The surface that the antibody covered was largely helical, edged by loops and strands, and it mixed aromatic and aliphatic side chains with polar and charged ones. It belonged to a bacterial ABM domain-containing protein, of which the sequence here may be a single domain. Every structure and every effect on binding described below was predicted by computation, not measured.

Target: MVIEIATIYVKEEAEVEFVTDFAKGLEVLNRQPGCQGLRWGKRVEPELAYVLEVEWTNIEDHFNFRGTEDYVTFGGFFRQYLSQPPEVVHFEPDN

Starting antibody Fv: VH: EVKLEESGGGLVQPGGSMKLSCAASGFIFSAFAMDWVRQSPEKGLEWVAEITDGLEGYAIHYAESVKGRFTVSRDDSKSSVYLQMNSLRAEDTGIYYCSGLIFYYWGQGTLVTVSA VL: QVVLTQSPGIMSASPGEKVTITCSASSSAYNMYWFQQKPGTSPKLWIYSASHLMSGVPARFRGSGSGTSYSLTISRMEAEDAATYYCQQHNWDSHTFGGGTKLEIK

Co-folded model of the target and the binder:
């Protein structure tokens, strides 16, 4: 089991639209094979960013998602609102 | 119709440099990772490099055999991916393919020959 | 990086024979892909995620395996199945191929 952490940088003028549309996109992500759960929220620290946490059964389930039509649909909900590319890491939780 | 077209191959001497290009059409190029794969009679298919889409952070990965010598890049506005190859060796000889959508789409390849 | 070893390197099969091609990984692998390649053409993705046939792949093909041991099986060899087959594994940061198996019709 691995945890994906994505830091998502959002244009200030588009935050309201991002929150609405990203939530719709997360419905697509939530039903993907190997997605065991997700949560997200606004980062407390400056600059404007949101953090998405996804629990994957295997890191390869995230890789497989990248090759699907659903991945294009997911990104299409919100990519126009981003101020820069997201930062994505994975870790294996100790507990 | 998806189309990937490699170009820039040819004959080069050992130690030389060459830049390959791949022009894509028929799909949303900016949404997908792009890869370079080469093929030779001795080794068959060999993955060379990956550059991910912007949603995955434009992450870059290389095969150990080319790390430090090759540079992959992309230009989403031109729907193109590139491979800069430096310090070329005889073992880099082969057909170079670009591939997309996690190896679902392949170009026809461009031949690179590294020979004195 | 994960090393994939395909076996056999070359084989022949008569029409109607069952064919099995193996792919062994040096460490646990996921998302095993199989490619078919005929002379003078680019590789074609044939099987993805170890066992899922690409659209248009005949039902006589089967992929199976997990961990370090994978196989591609043809239940009844046909002449059009003569090709070179490659396995490929996907770690997050590498996508290594096996050495290939040349399958000939006899």

Residues were numbered sequentially along each chain, not by an antibody numbering scheme. Antibody residues are marked VH or VL. Each variant was made from the best design so far and compared with it, beginning with a starting design that could not be placed on the target with confidence.

## Variant 1: VL N31K

VL N31K, in CDR-L1, was predicted to diminish binding. A short neutral amide gave way to a long, positively charged side chain. Neither design had a reliable pose, so no contact could explain the loss, and the starting design was kept.

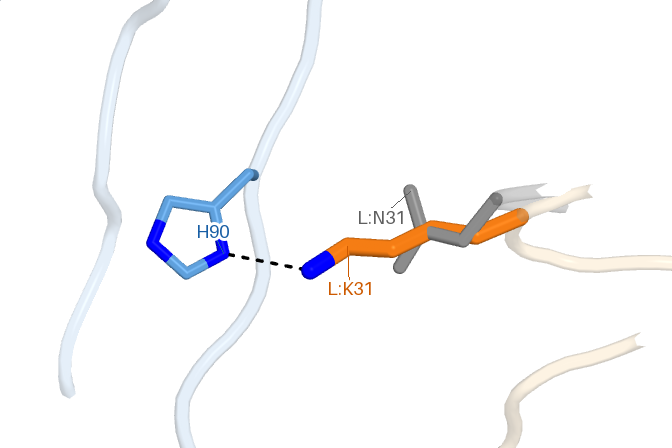
VL N31K near target His90, with the old binder laid onto the new pose; in the close-ups the old side chain is gray, the new one orange and the target's residues blue. Only one of the repeated predictions is pictured each time, with dashes for its possible hydrogen bonds; some don't hold up in repeat predictions, and the text doesn't count them.

## Variant 2: VL H95F

Predicted affinity fell with VL H95F, in CDR-L3. Phenylalanine retained a flat ring but lacked the hydrogen-bonding nitrogens of histidine. Whether that mattered was unclear, since the binding mode remained uncertain.

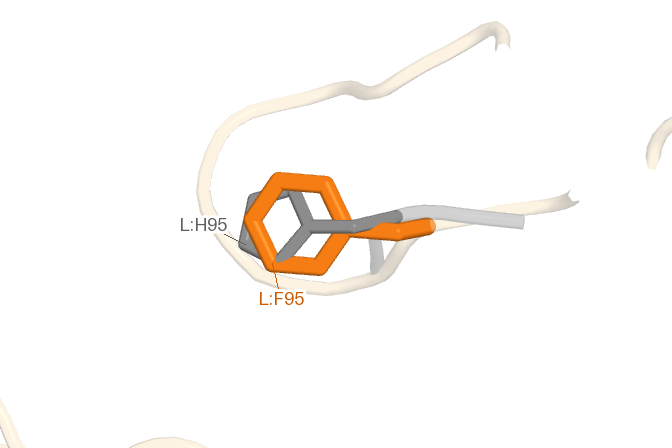
VL H95F, with the old binder laid onto the new pose and no target residue near enough to be drawn.

## Variant 3: VL N91S

VL N91S, also in CDR-L3, left predicted affinity about the same. One small polar residue replaced another, and the serine made no consistent contact with the target. The mutation was not retained.

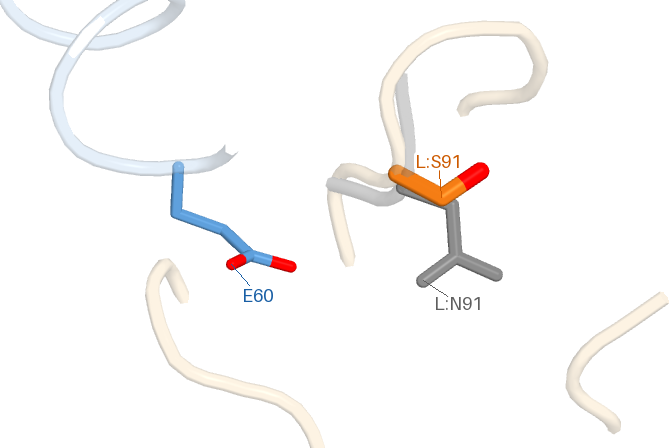
VL N91S, shown with target Glu60.

## Variant 4: VL unchanged, VH L55D

VH L55D, in CDR-H2, came out behind in the prediction. It put a carboxylate, which is costly to bury, in place of a hydrophobic side chain. Without a dependable pose before or after, the loss could not be traced to any contact.

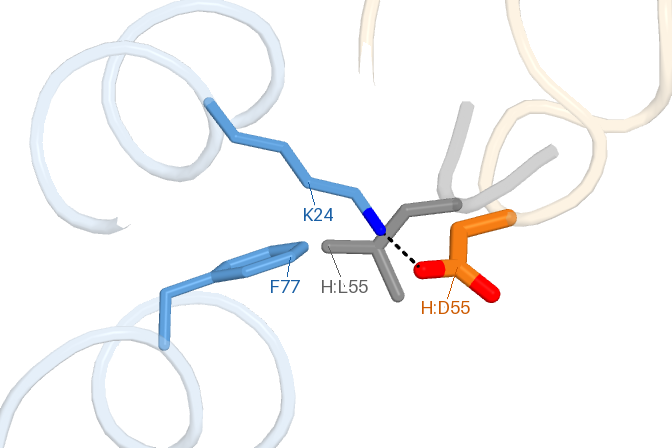
VH L55D with target Lys24 and Phe77, the old binder laid onto the new pose.

## Variant 5: VH I102W

With VH I102W, in CDR-H3, predicted affinity fell. The indole was much bulkier than the isoleucine it replaced, but the antibody still had no settled position in which to judge its fit.

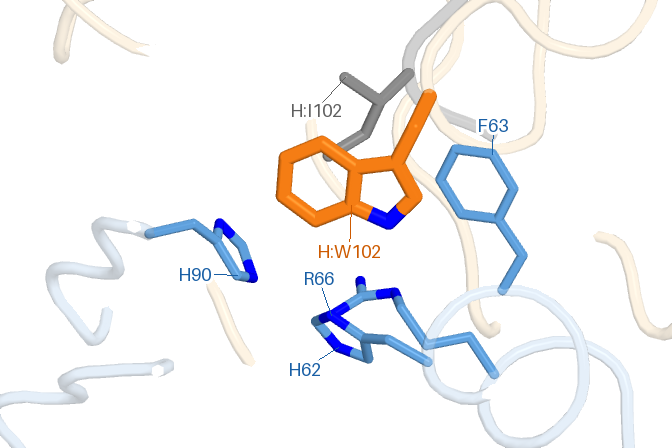
VH I102W with target His62, Phe63, Arg66 and His90, the old binder laid onto the new pose.

## Variant 6: VH A31P and VH L55F

VH A31P in CDR-H1 and VH L55F in CDR-H2 were together predicted to diminish binding. Proline restricts the backbone, and phenylalanine adds a rigid ring. The pose stayed unresolved and the two effects could not be separated, so the starting design remained the best so far.

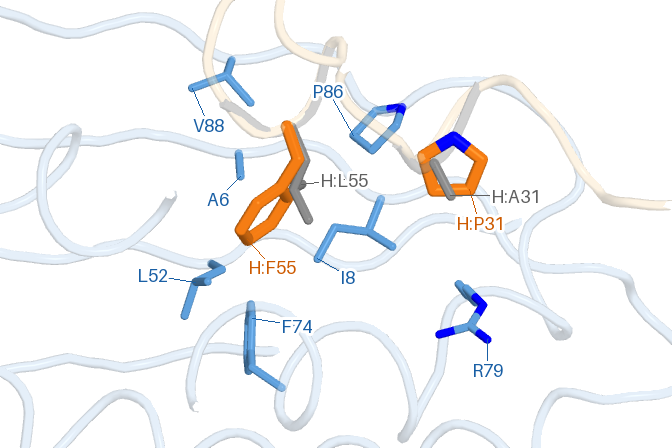
VH A31P and VH L55F with target residues including Phe74, Arg79, Pro86 and Val88, the old binder laid onto the new pose.

## Variant 7: VH F32Y and VH Y104R

When VH F32Y in CDR-H1 was combined with VH Y104R in CDR-H3, predicted affinity rose sharply. The antibody now took up a well-defined pose. VH Tyr32 packed against target Val72, while VH Arg104 lay on target Gly67 and hydrogen-bonded to its backbone.

Glycine has no side chain to shield the main chain, which plausibly suited a long hydrogen-bond donor such as arginine. Neither mutation was tested alone, so the gain belonged to the pair. Both were carried forward.

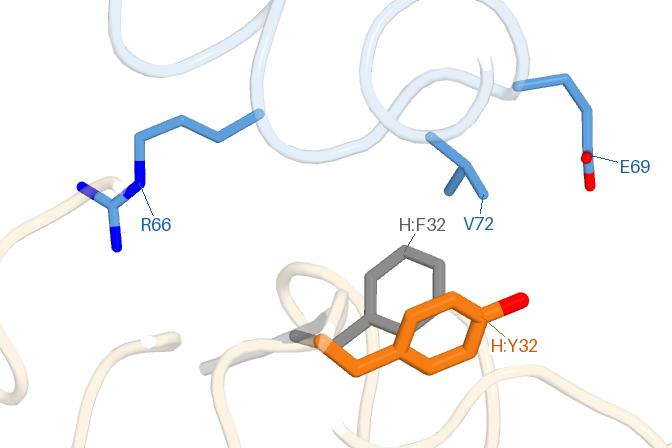
VH F32Y, shown with target Arg66, Glu69 and Val72.

## Variant 8: VH L55I

VH L55I came out far behind in the prediction. In CDR-H2, the leucine had packed against target Phe78 and Arg79; with isoleucine, the pose was no longer reliable. The two residues are isomers, but isoleucine branches closer to the backbone. This suggested that the site depended on shape as well as hydrophobicity.

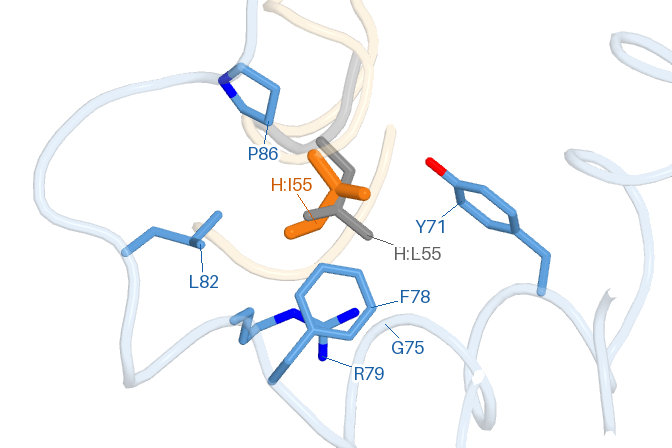
VH L55I with target residues including Tyr71, Gly75, Phe78 and Arg79.

## Variant 9: VH A31Q and VH E56Q

Predicted affinity fell steeply with VH A31Q in CDR-H1 and VH E56Q in CDR-H2. VH Ala31 had rested on target Val72, and VH Glu56 had hydrogen-bonded to target His62 and Tyr71 while lying against Arg66. The variant had no dependable pose. Crowding at the first position or loss of charge at the second could have been responsible.

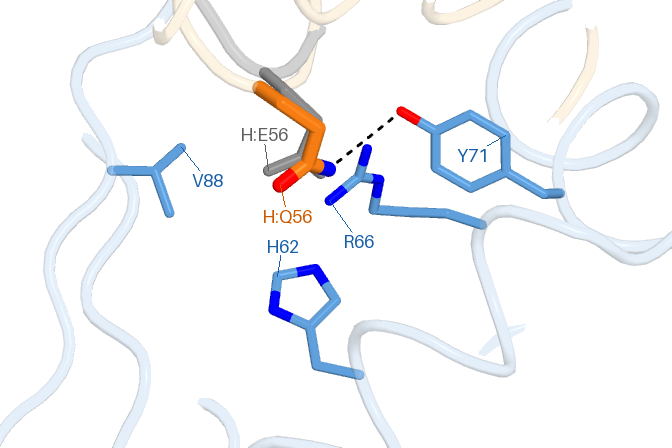
VH E56Q, shown with target His62, Arg66, Tyr71 and Val88.

## Variant 10: VH A33Y and VL S49L

The pairing of VH A33Y in CDR-H1 with VL S49L in CDR-L2 was predicted to diminish binding greatly. VH Ala33 had only grazed target Arg66, and VL Ser49 had hydrogen-bonded to target Asn64. Both replacements were larger, and leucine could not supply the serine's bond. Either might have cost the antibody its defined pose.

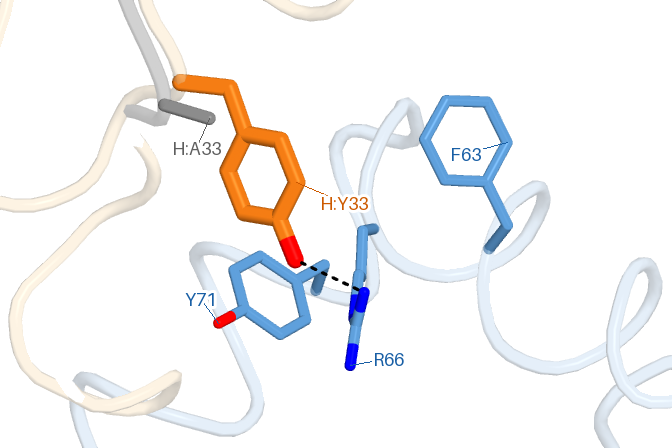
VH A33Y, shown with target Phe63, Arg66 and Tyr71.

## Variant 11: VH E56I

VH E56I, in CDR-H2, brought a large fall in predicted affinity, and the pose again became uncertain. An isoleucine side chain could not accept the hydrogen bonds from target His62 and Tyr71, or offer a negative charge near Arg66. Made alone, this mutation supported a need for the carboxylate, as the earlier variant containing glutamine had suggested but could not establish.

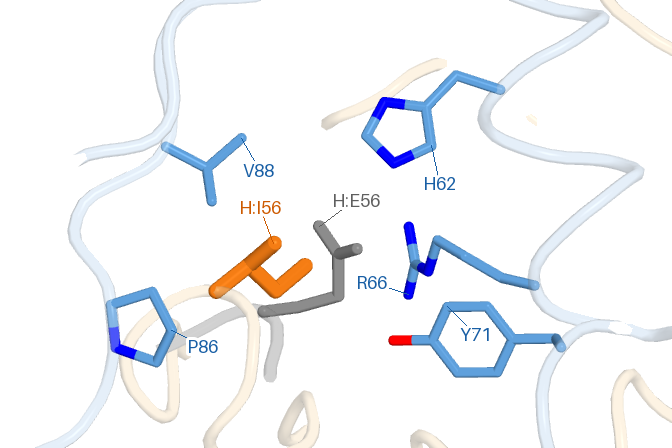
VH E56I with target residues including His62, Arg66 and Tyr71, the variant laid onto the earlier design's pose.

## Variant 12: VH A31K and VH Y58V

VH A31K in CDR-H1, made with VH Y58V in CDR-H2, came out far behind in the prediction. The alanine had packed on target Val72 and the tyrosine on target Pro85, and no reliable pose survived their replacement. Lysine may have been too long for its site, or valine too short to stand in for a ring against proline.

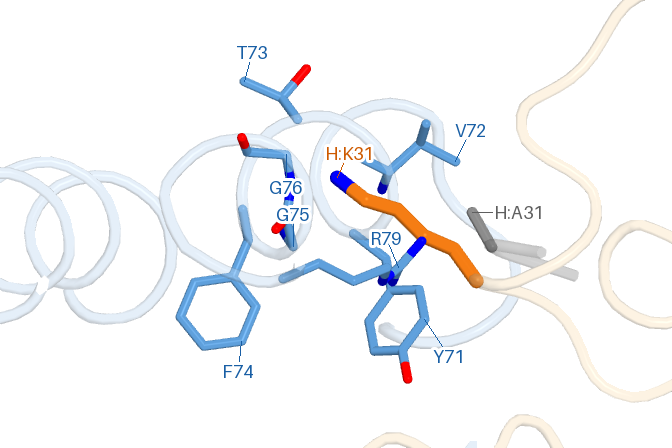
VH A31K with target residues including Tyr71, Val72 and Gly75, the variant laid onto the earlier design's pose.

## Variant 13: VH L101A

VH L101A, in CDR-H3, was predicted to boost binding. The leucine had packed on target Gly67, which the alanine scarcely reached. However, VH Tyr32 now packed on Gly67 and hydrogen-bonded to the backbone of target Thr68, and VL Tyr33 gained packing against target Asn64. VH Leu55 lost its contact with target Arg79.

Removing bulk seemed to let neighboring residues settle closer to the target. This variant became the best design so far.

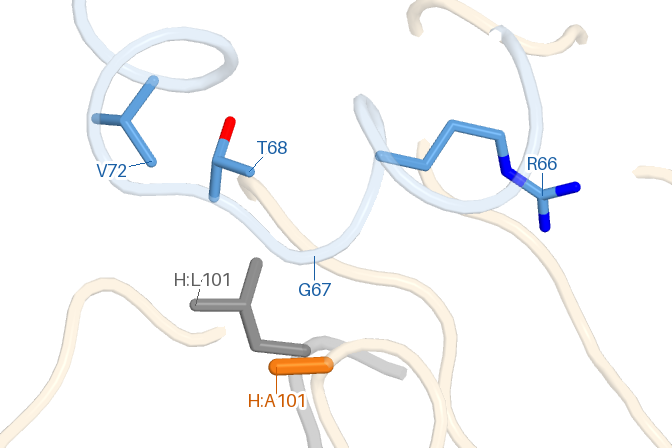
VH L101A, shown with target Arg66, Gly67, Thr68 and Val72.

## Variant 14: VH G57I and VL W92Y

With VH G57I in CDR-H2 and VL W92Y in CDR-L3, predicted affinity fell a long way. VL Trp92 had packed against target Ile59, His62, Phe63, Arg66 and His90, whereas the tyrosine merely brushed Ile59. The new VH Ile57, like the glycine before it, made only glancing contact around target Pro86. VH Glu56 also lost its bond to target Tyr71, and VH Leu55 shifted from target Gly75 to Tyr71.

The loss of the broad indole face was an obvious candidate, but replacing glycine could also have distorted CDR-H2. Neither mutation was kept.

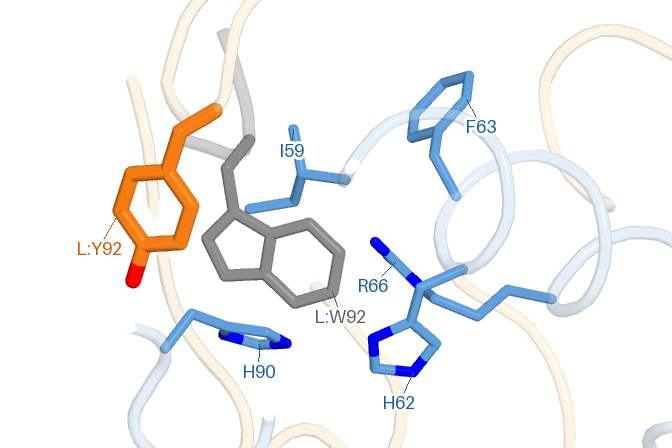
VL W92Y, shown with target Ile59, His62, Phe63, Arg66 and His90.

## Variant 15: VL H90K

VL H90K, in CDR-L3, was predicted to diminish binding severely. The histidine had packed on target Phe63 and hydrogen-bonded to target Glu60. Lysine kept the packing but not the bond, despite a charge that might have suited glutamate.

The disturbance appeared to spread. VL Tyr30 left target Asn58, while VH Glu56 lost its bond to target Tyr71 and came close to the like charge of target Glu4.

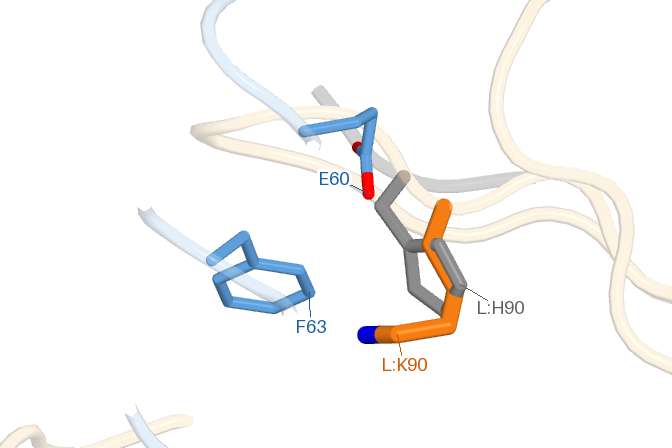
VL H90K, shown with target Glu60 and Phe63.

## Variant 16: VH G54E

Predicted affinity rose with VH G54E, in CDR-H2. The glycine had made only faint contact with target Pro85 and Pro86. Glutamate packed on Pro85 and formed a salt bridge with target Arg79, so the gain probably came from reaching a complementary charge at the edge of the site.

VL Asn31 also gained a hydrogen bond to target Asn64, and VH Leu55 moved from target Gly75 to Tyr71. The mutation was carried forward.

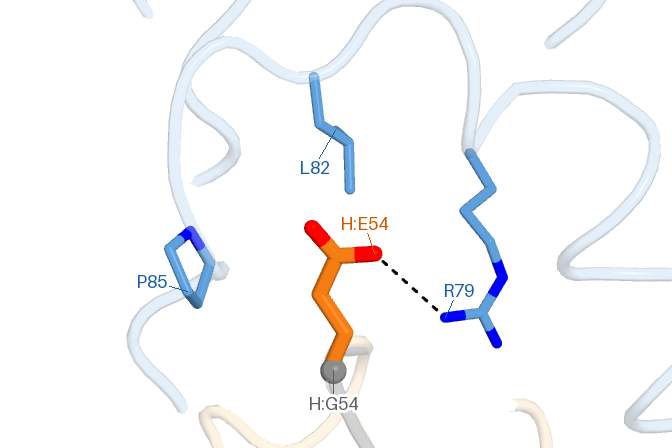
VH G54E, shown with target Arg79, Leu82 and Pro85.

## Variant 17: VL H90L

VL H90L came out far behind in the prediction. In the best design so far, this CDR-L3 histidine packed on target Phe63 but no longer showed the bond to Glu60. Leucine packed on Phe63 too, so the local contacts did not explain the loss.

Farther away, VH Tyr32 lost its bond to the backbone of target Thr68 and VL Tyr30 left target Asn58, although VH Leu55 regained target Gly75. The histidine may have helped to position the antibody as a whole.

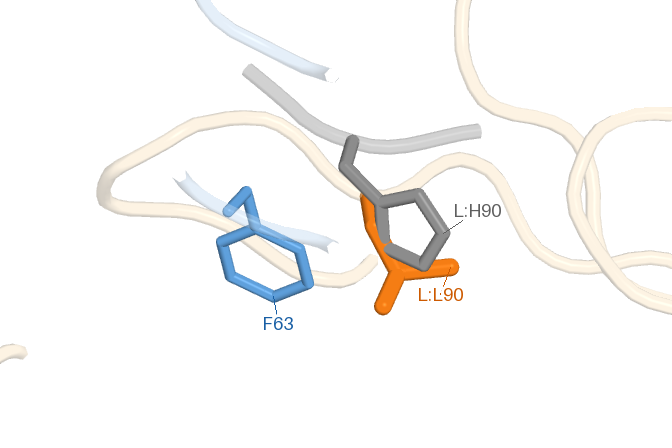
VL H90L, shown with target Phe63.

## Variant 18: VL H90R

For VL H90R, in CDR-L3, the fall in predicted affinity was large. Arginine gave up the packing on target Phe63 and found no stable partner, and VL Asn31 lost its bond to target Asn64. Since lysine, leucine and arginine had all fared poorly, the position appeared to need the compact, flat, polar ring of histidine.

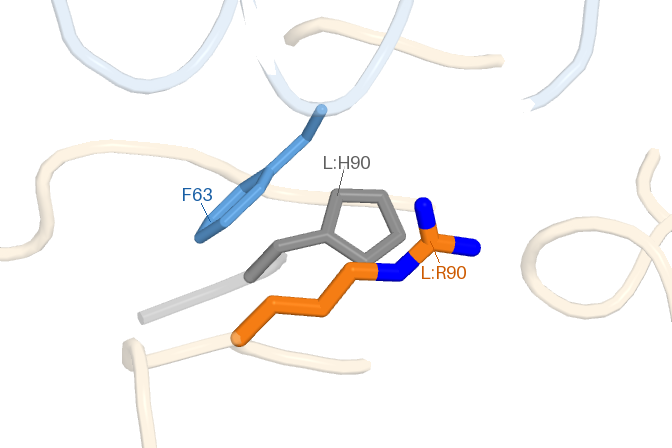
VL H90R, shown with target Phe63.

## What the target favored

The best design overall was variant 16, which carried VH F32Y, G54E, L101A and Y104R with an unchanged VL. It came out far ahead of the starting design in the prediction, and its interface was modelled with confidence.

Final design: VH: EVKLEESGGGLVQPGGSMKLSCAASGFIFSAYAMDWVRQSPEKGLEWVAEITDELEGYAIHYAESVKGRFTVSRDDSKSSVYLQMNSLRAEDTGIYYCSGAIFRYWGQGTLVTVSA VL: QVVLTQSPGIMSASPGEKVTITCSASSSAYNMYWFQQKPGTSPKLWIYSASHLMSGVPARFRGSGSGTSYSLTISRMEAEDAATYYCQQHNWDSHTFGGGTKLEIK

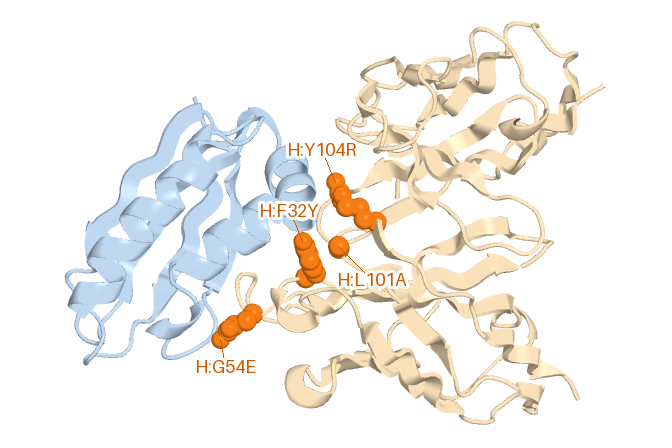
The whole final complex, with the target in pale blue, the binder in pale orange and the side chains that differ from the start as orange spheres.

Around target Phe63, the predictions favored rings and nonpolar packing: the broad indole of VL Trp92, the histidines at VL 90 and 95, and VH Ile102. Beside this cluster, target Asn64 took hydrogen bonds from VL Asn31, Tyr33 and Ser49.

Near target Gly67, Thr68 and Val72, they favored side chains able to bond to the backbone, namely VH Tyr32 and Arg104, which were tested only as a pair. Small residues at VH 31 and 101 appeared to leave room for close approach.

In CDR-H2, acidic side chains matched the target's arginines and hydrogen-bond donors. VH Glu54 paired with Arg79 and VH Glu50 with Arg66, while VH Glu56 bonded to His62 and Tyr71 and VH Asp53 to Tyr71. Among them, VH Leu55 packed on Tyr71 and Phe78, and VH Tyr58 on Pro85.

The clearest changes to avoid, according to the predictions, were replacing VL His90, putting a hydrophobic residue in place of VH Glu56, and altering VH Leu55, even to its isomer. Enlarging VH Ala31, VH Ala33, VH Gly57 or VL Ser49, or shrinking VH Tyr58 or VL Trp92, was also disfavored, though only in paired mutations that left the individual effects uncertain.